Antibody Fv Design Against a DUF3168 Domain-Containing Protein

The target is a DUF3168 domain-containing protein from Hyphomicrobiales: MTPSYDLQLQMRALLAGDATVTALVPAANIFDRHKSPEVFPKIVLGEHQEVGDDLTFDRNTTRVFSTLHVFTRDLGLGTANKIAGAVRKALVGKIMGYVDFRFESVHFQRDPDGETGHAILSFEALFWEPAE

The starting Fv, numbered sequentially along each chain, is: VH: DVQLQESGPSLVKPSQTLSLTCSVTGDPDSVEVWSWIRKFPGNRLEYMGYVLDDDTPYYNPSLKSRISITRDTSKNQYYLDLNSVTTEDTATYYCANDNLDYWGQGTLVTVSA VL: DIVLTQSPATLSVTPGNSVSLSCRASQSILIDLHWYQQKSHESPRLLIKFANQLESGIPSRFSGSGSGTDFTLSINSVETEDFGMYFCQQSYDRPYTFGGGTKLEIK

Predicted starting complex, target first:
Amino acid sequence: MTPSYDLQLQMRALLAGDATVTALVPAANIFDRHKSPEVFPKIVLGEHQEVGDDLTFDRNTTRVFSTLHVFTRDLGLGTANKIAGAVRKALVGKIMGYVDFRFESVHFQRDPDGETGHAILSFEALFWEPAE
Amino acid sequence: DVQLQESGPSLVKPSQTLSLTCSVTGDPDSVEVWSWIRKFPGNRLEYMGYVLDDDTPYYNPSLKSRISITRDTSKNQYYLDLNSVTTEDTATYYCANDNLDYWGQGTLVTVSA
Amino acid sequence: DIVLTQSPATLSVTPGNSVSLSCRASQSILIDLHWYQQKSHESPRLLIKFANQLESGIPSRFSGSGSGTDFTLSINSVETEDFGMYFCQQSYDRPYTFGGGTKLEIK
Repeated sequence: MTPSYDLQLQMRALLAGDATVTALVPAANIFDRHKSPEVFPKIVLGEHQEVGDDLTFDRNTTRVFSTLHVFTRDLGLGTANKIAGAVRKALVGKIMGYVDFRFESVHFQRDPDGETGHAILSFEALFWEPAE
Repeated sequence: DVQLQESGPSLVKPSQTLSLTCSVTGDPDSVEVWSWIRKFPGNRLEYMGYVLDDDTPYYNPSLKSRISITRDTSKNQYYLDLNSVTTEDTATYYCANDNLDYWGQGTLVTVSA
Repeated sequence: DIVLTQSPATLSVTPGNSVSLSCRASQSILIDLHWYQQKSHESPRLLIKFANQLESGIPSRFSGSGSGTDFTLSINSVETEDFGMYFCQQSYDRPYTFGGGTKLEIK
């Protein structure tokens, strides 16, 4: 199992197991693919990018960059903001098997259709591979 | 740890409103979703609904026009009101926390003329 | 609503033997299925969450398996304290629903 796939599985489990998240977004509306059903509100687990960390001497560490998308159809961005907050609380400090997992940023926007609220959350994790 | 306890009448007449209270002790701040569940004779369980910390409710569509779930944070209590009851609402009523891992002891409510 | 069908309705077993209880969902619920035990005059007690995660304080003779639509609760070497009702519950979509239950009784 790759670090990125393991991270995706953990993220889904933590979100589906968090009562505040699932009260705002049903577990059925948490998707792990870029093509997701037209239901709102929803969470889409985005792509993961693994990058070697040149800052360590032994080069046995990998940074994993992950995005998560929240989509809403209410007026304004209040619901997207509320869901983003719940998602951060459910994930930060809960991911296992990584040296460091942290929230990097959130960006709120309204998509070009004028109807979809959108939060883009970015996370970074440091994965340390034990010596072979 | 959190403890929950239901209280209210054990007998309600048809067409009246069933009102129950759930009191939360131990660690009430650890509960963010406040749920009601009922168990009918014959062991059928029904999730009735919840209320969030911001007073946003969710109600099972089967009950939506009759049910109200509210809370009083200053008393660490939350409430179930079920309007226009019939004998089919006879059940044991439970309150429970976020993920249904802590339940009250249950209170039997009989609806009878 | 997602319907959970539990079978058998009643299961008679001699203590020391092992049993399996079935829960089938009317649609895929991934792993969002939980198992509860309820003894006479008690509240439900969570045993297994998310199909196979044993809740803290629950004896290791309990285990869960399955995903999608078919789920199993297994009790290895049943003890006399294990008799009672067992319910499955899904948290995949609202309203959350419970199975009809399996009664585990002494043979």

All structures and effects on binding described here come from computer prediction, not laboratory measurement.

Light-chain S91, in CDR-L3, grazes target A27. Is the binder improved by S91T? It appears not; predicted binding worsens. Threonine makes the same faint contact, so the interface does not explain the loss.

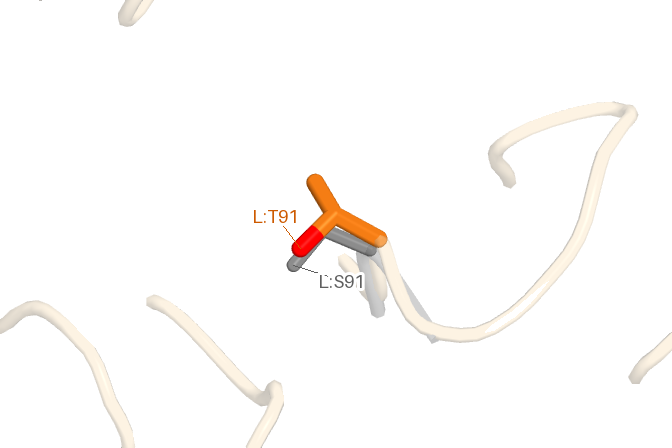
Light-chain S91T, with no target residue close enough to draw; close-ups show old side chains in gray, new ones in orange and target residues in blue. Here and below, any dashes link polar atoms that lie close in one sampled model; some don't hold up in repeat predictions, and the text doesn't count them.

Heavy-chain E32, in CDR-H1, hydrogen-bonds to target T20, and heavy-chain D54, in CDR-H2, forms a salt bridge with target K82. How does E32P+D54G affect the favourability of binding? It is predicted to fall sharply, and the variant cannot be placed reliably on the target. Both polar side chains are gone, and proline and glycine may also reshape the loops, but neither swap can be blamed individually.

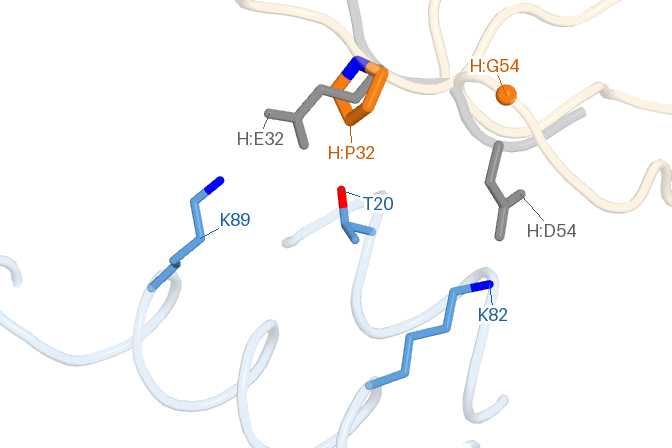
Heavy-chain E32P+D54G laid onto the earlier design's pose, with target T20, K82 and K89.

Light-chain D93, in CDR-L3, rests against target A28. Is the D93N variant better, worse or the same as the working design? About the same, by prediction, so it is not kept. Asparagine preserves the contact, which probably depends on shape more than charge.

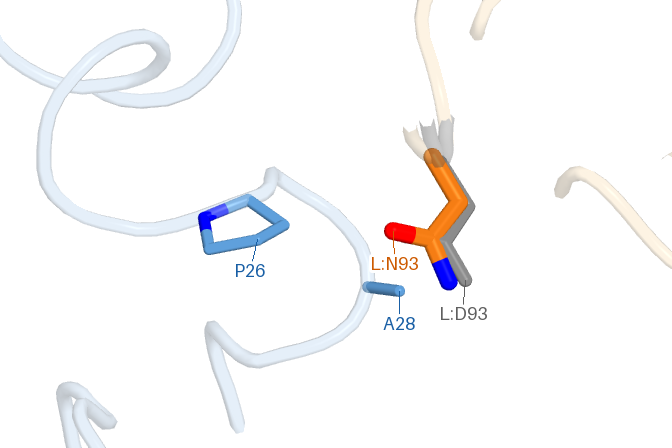
Light-chain D93N, with target P26 and A28.

Heavy-chain P57, in CDR-H2, has no lasting contact with the target. Does P57I improve the binder? It appears so; predicted binding strengthens, and this becomes the working design. Isoleucine also stays off the target, but heavy-chain L52 now reaches target L24, and light-chain R94 meets target P26. Removing proline's backbone constraint may let the interface settle more closely.

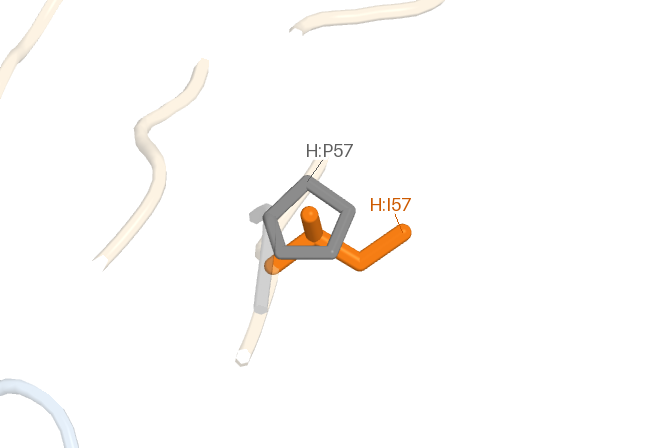
Heavy-chain P57I, with no target residue close enough to draw.

Light-chain Y96, in CDR-L3, brushes target T22. What does Y96F do to the favourability of binding? It goes down in the prediction. Phenylalanine loses that light touch, suggesting that the tyrosine hydroxyl helps at this polar spot.

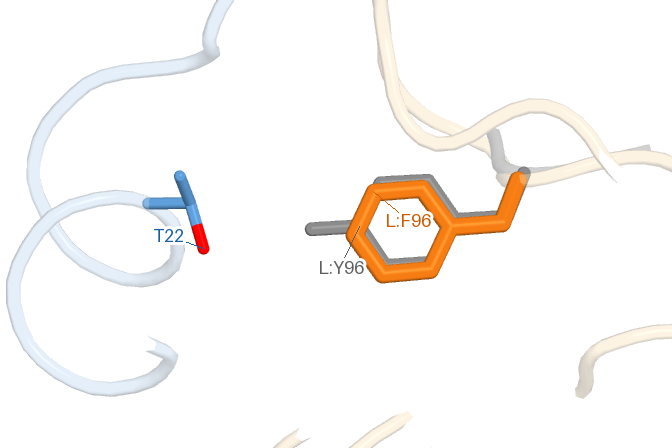
Light-chain Y96F, with target T22.

Heavy-chain W34, in CDR-H1, makes no consistent target contact. How does the W34L variant compare with the working design? It is predicted to bind better and is carried forward. Leucine makes no contact either, and the only new encounter is an unpromising one, between heavy-chain E32 and the similarly charged target D18. The contacts do not explain the gain, though a smaller side chain may reposition the loop.

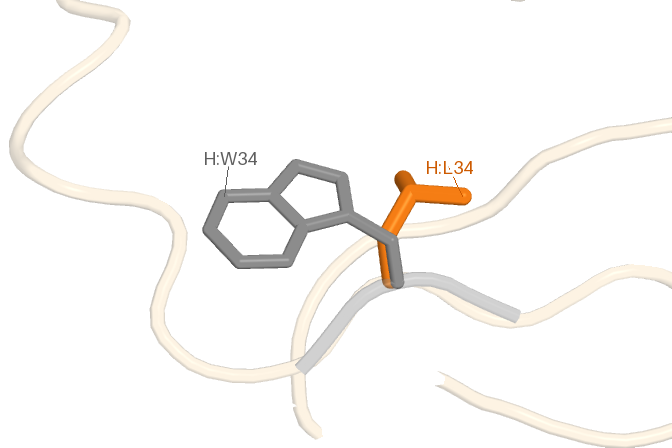
Heavy-chain W34L, with no target residue close enough to draw.

Heavy-chain N99, in CDR-H3, hydrogen-bonds to the backbone of target G17 and lies against target A19. Is the binder improved by N99D? It appears not; modelled binding weakens. Aspartate only skims both residues. It cannot donate a hydrogen bond as the amide can, and nearby target D18 may repel its charge.

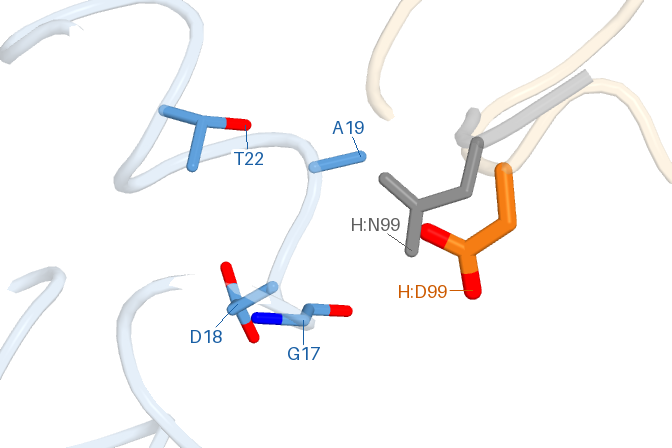
Heavy-chain N99D, with target G17, D18, A19 and T22.

Light-chain D93 still sits against target A28. With P57I and W34L in the heavy chain, how does light-chain D93N affect the favourability of binding? It is essentially unaffected in the prediction, and the swap is set aside. The contact persists, again suggesting that charge matters little here.

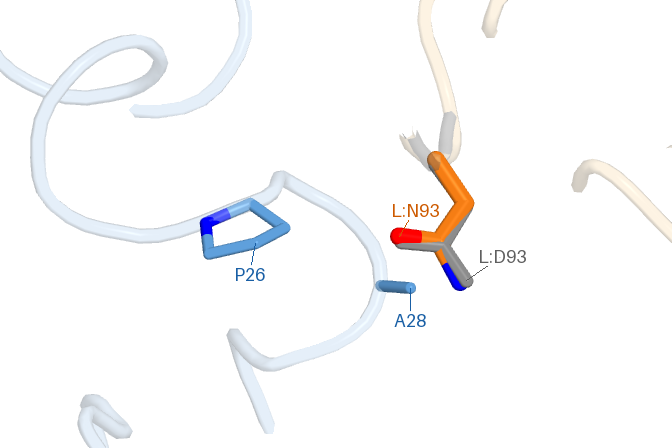
Light-chain D93N, with target P26 and A28.

Heavy-chain D98, in CDR-H3, leans on target A19. Is the D98N variant better, worse or the same? It is predicted to bind about as well, and D98 stays. The similarly sized asparagine covers A19 too, and an alanine offers no charge to pair with.

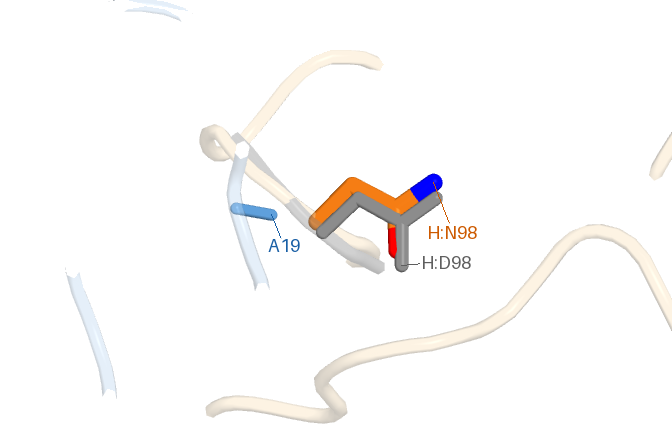
Heavy-chain D98N, with target A19.

Heavy-chain D54 lies against target K82 and forms a salt bridge with it, while light-chain D93 touches target A28. Does heavy-chain D54V + light-chain D93N improve the binder? It appears so; predicted binding strengthens, and both swaps enter the working design. N93 keeps its contact, while V54 leaves the target. Heavy-chain D53 takes over the bridge to K82, and heavy-chain L52 and T56 gain contacts with target T20 and A23, respectively. Since D93N alone changes little, a rearrangement of CDR-H2 by D54V is the likelier cause, although that swap is not tested alone.

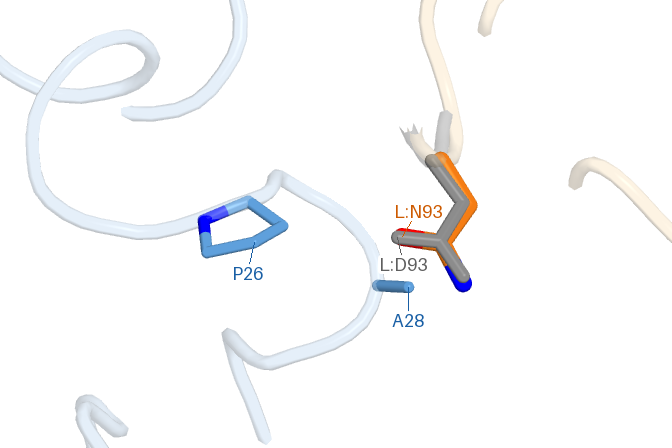
The light-chain D93N swap of this variant, with target P26 and A28.

Heavy-chain V33, in CDR-H1, nestles against target A19. How is the favourability of binding affected by V33F? The prediction shows a large drop. Phenylalanine touches both A19 and A23, but heavy-chain L52 loses target T20 and A23, and heavy-chain N99 loses its hydrogen bond to target G17. The bulky ring probably props the neighbouring loops away from the helix.

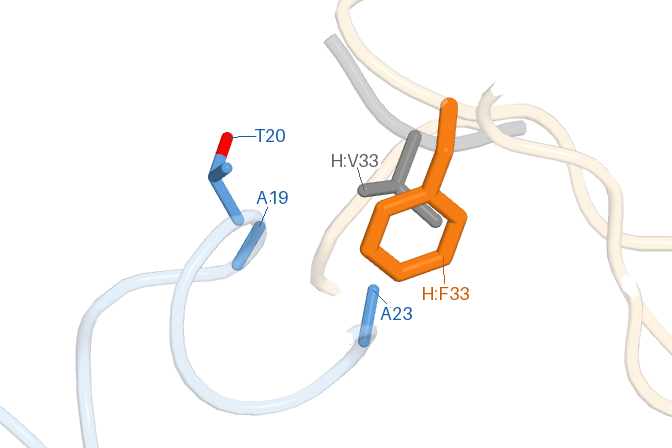
Heavy-chain V33F, with target A19, T20 and A23.

Heavy-chain Y50, in CDR-H2, covers target A23 and hydrogen-bonds to its backbone. Is the Y50F variant better, worse or the same? About the same in predicted binding, so tyrosine stays. The ring still covers A23 but the hydrogen bond is gone. New bonds from light-chain R94 to the backbone of target T22 and A23 may compensate.

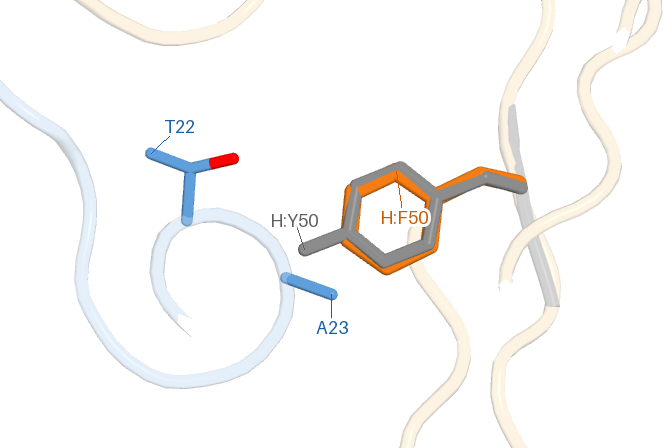
Heavy-chain Y50F, with target T22 and A23.

Light-chain L30, in CDR-L1, just reaches target R12. Is the binder improved by L30V? It appears not; predicted binding hardly changes, and the swap is dropped. Valine sits more firmly against R12, but this contact seems to add little.

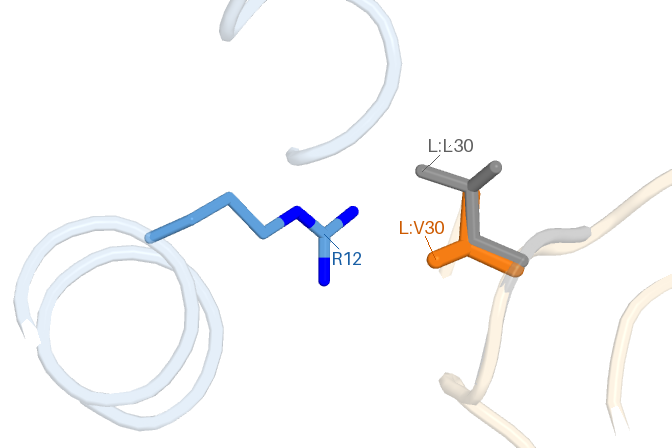
Light-chain L30V, with target R12.

Light-chain F50, in CDR-L2, lies over target A16 and G17. What happens to the favourability of binding with F50H? It is computed to stay about level, and F50 is retained. The smaller, more polar histidine only grazes these residues, so close coverage here may be dispensable.

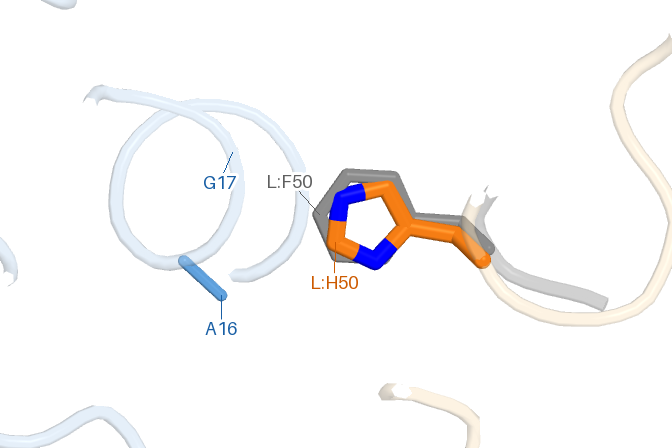
Light-chain F50H, with target A16 and G17.

Light-chain D32, in CDR-L1, forms a salt bridge with target R12, and light-chain R94, in CDR-L3, rests against target P26. How does the D32Y+R94L variant compare with the working design? Its predicted binding is far worse, and no dependable bound arrangement emerges. Losing the partner for R12, crowding by tyrosine and losing arginine's reach could all contribute, but the swaps cannot be separated.

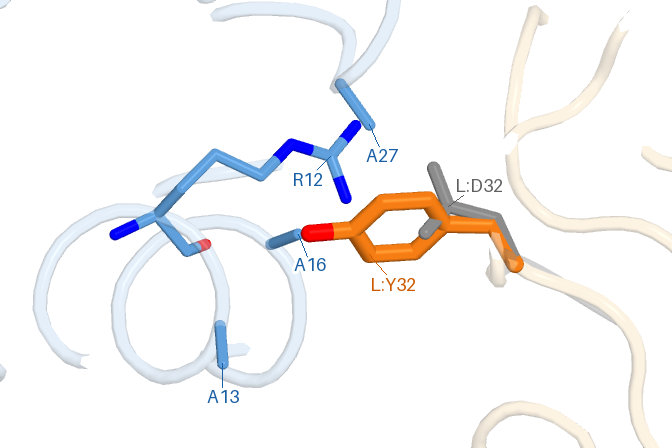
Light-chain D32Y+R94L laid onto the earlier design's pose, with target R12, A13, A16 and A27.

Heavy-chain D98 still contacts target A19. Now that the working design includes heavy-chain D54V and light-chain D93N, does heavy-chain D98N improve it? It appears not; predicted binding is much the same, and the swap is left out. Asparagine again keeps the contact, consistent with a position indifferent to this charge.

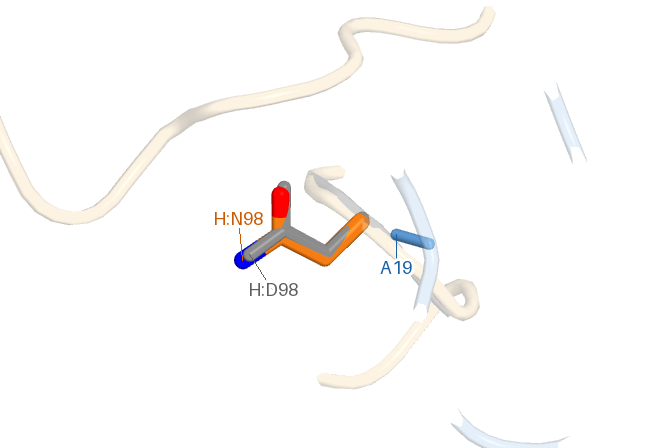
Heavy-chain D98N, with target A19.

The best design overall carries heavy-chain W34L+D54V+P57I and light-chain D93N. It is predicted to bind far better than the start, with a confidently modelled interface: VH: DVQLQESGPSLVKPSQTLSLTCSVTGDPDSVEVLSWIRKFPGNRLEYMGYVLDVDTIYYNPSLKSRISITRDTSKNQYYLDLNSVTTEDTATYYCANDNLDYWGQGTLVTVSA VL: DIVLTQSPATLSVTPGNSVSLSCRASQSILIDLHWYQQKSHESPRLLIKFANQLESGIPSRFSGSGSGTDFTLSINSVETEDFGMYFCQQSYNRPYTFGGGTKLEIK

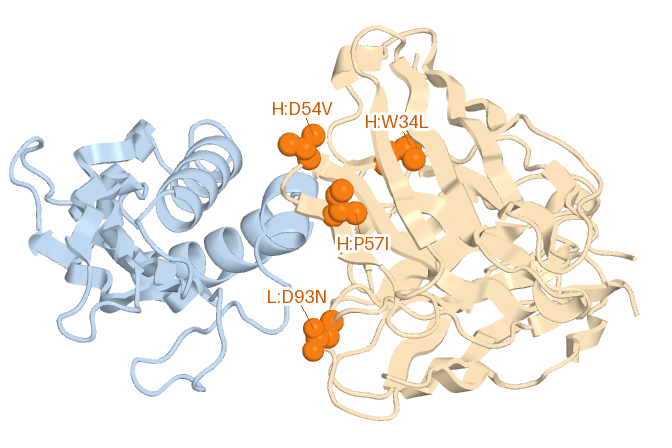
The whole final complex, with the target in pale blue, the binder in pale orange and side chains that differ from the start as orange spheres.

The predictions favor a close fit over the target's small helical residues from A16 to L24 and the loop from P26 to A28. Heavy-chain V33 suits A19 by being compact, while heavy-chain Y50, L52 and T56 cover A23, with the latter two also reaching L24. Heavy-chain N99 supplies a neutral hydrogen-bond donor for the G17 backbone. Light-chain Y92 meets the loop with both packing and a backbone hydrogen bond, flanked by light-chain N93 and R94.

Around this patch, the modelled interface pairs acids with the target's basic residues: light-chain D32 with R12, heavy-chain D53 with K82, and heavy-chain E32 with K89, alongside its hydrogen bond to T20. None is tested alone. The predicted gains accompany heavy-chain L34, V54 and I57, aliphatic residues that stay off the target and may position the loops.

The predictions tolerate either aspartate or asparagine at heavy-chain 98 and light-chain 93, as well as heavy-chain Y50F and light-chain L30V or F50H. They disfavor a bulky ring at heavy-chain 33, an acid at heavy-chain 99, light-chain S91T or Y96F, and the paired swaps heavy-chain E32P+D54G and light-chain D32Y+R94L.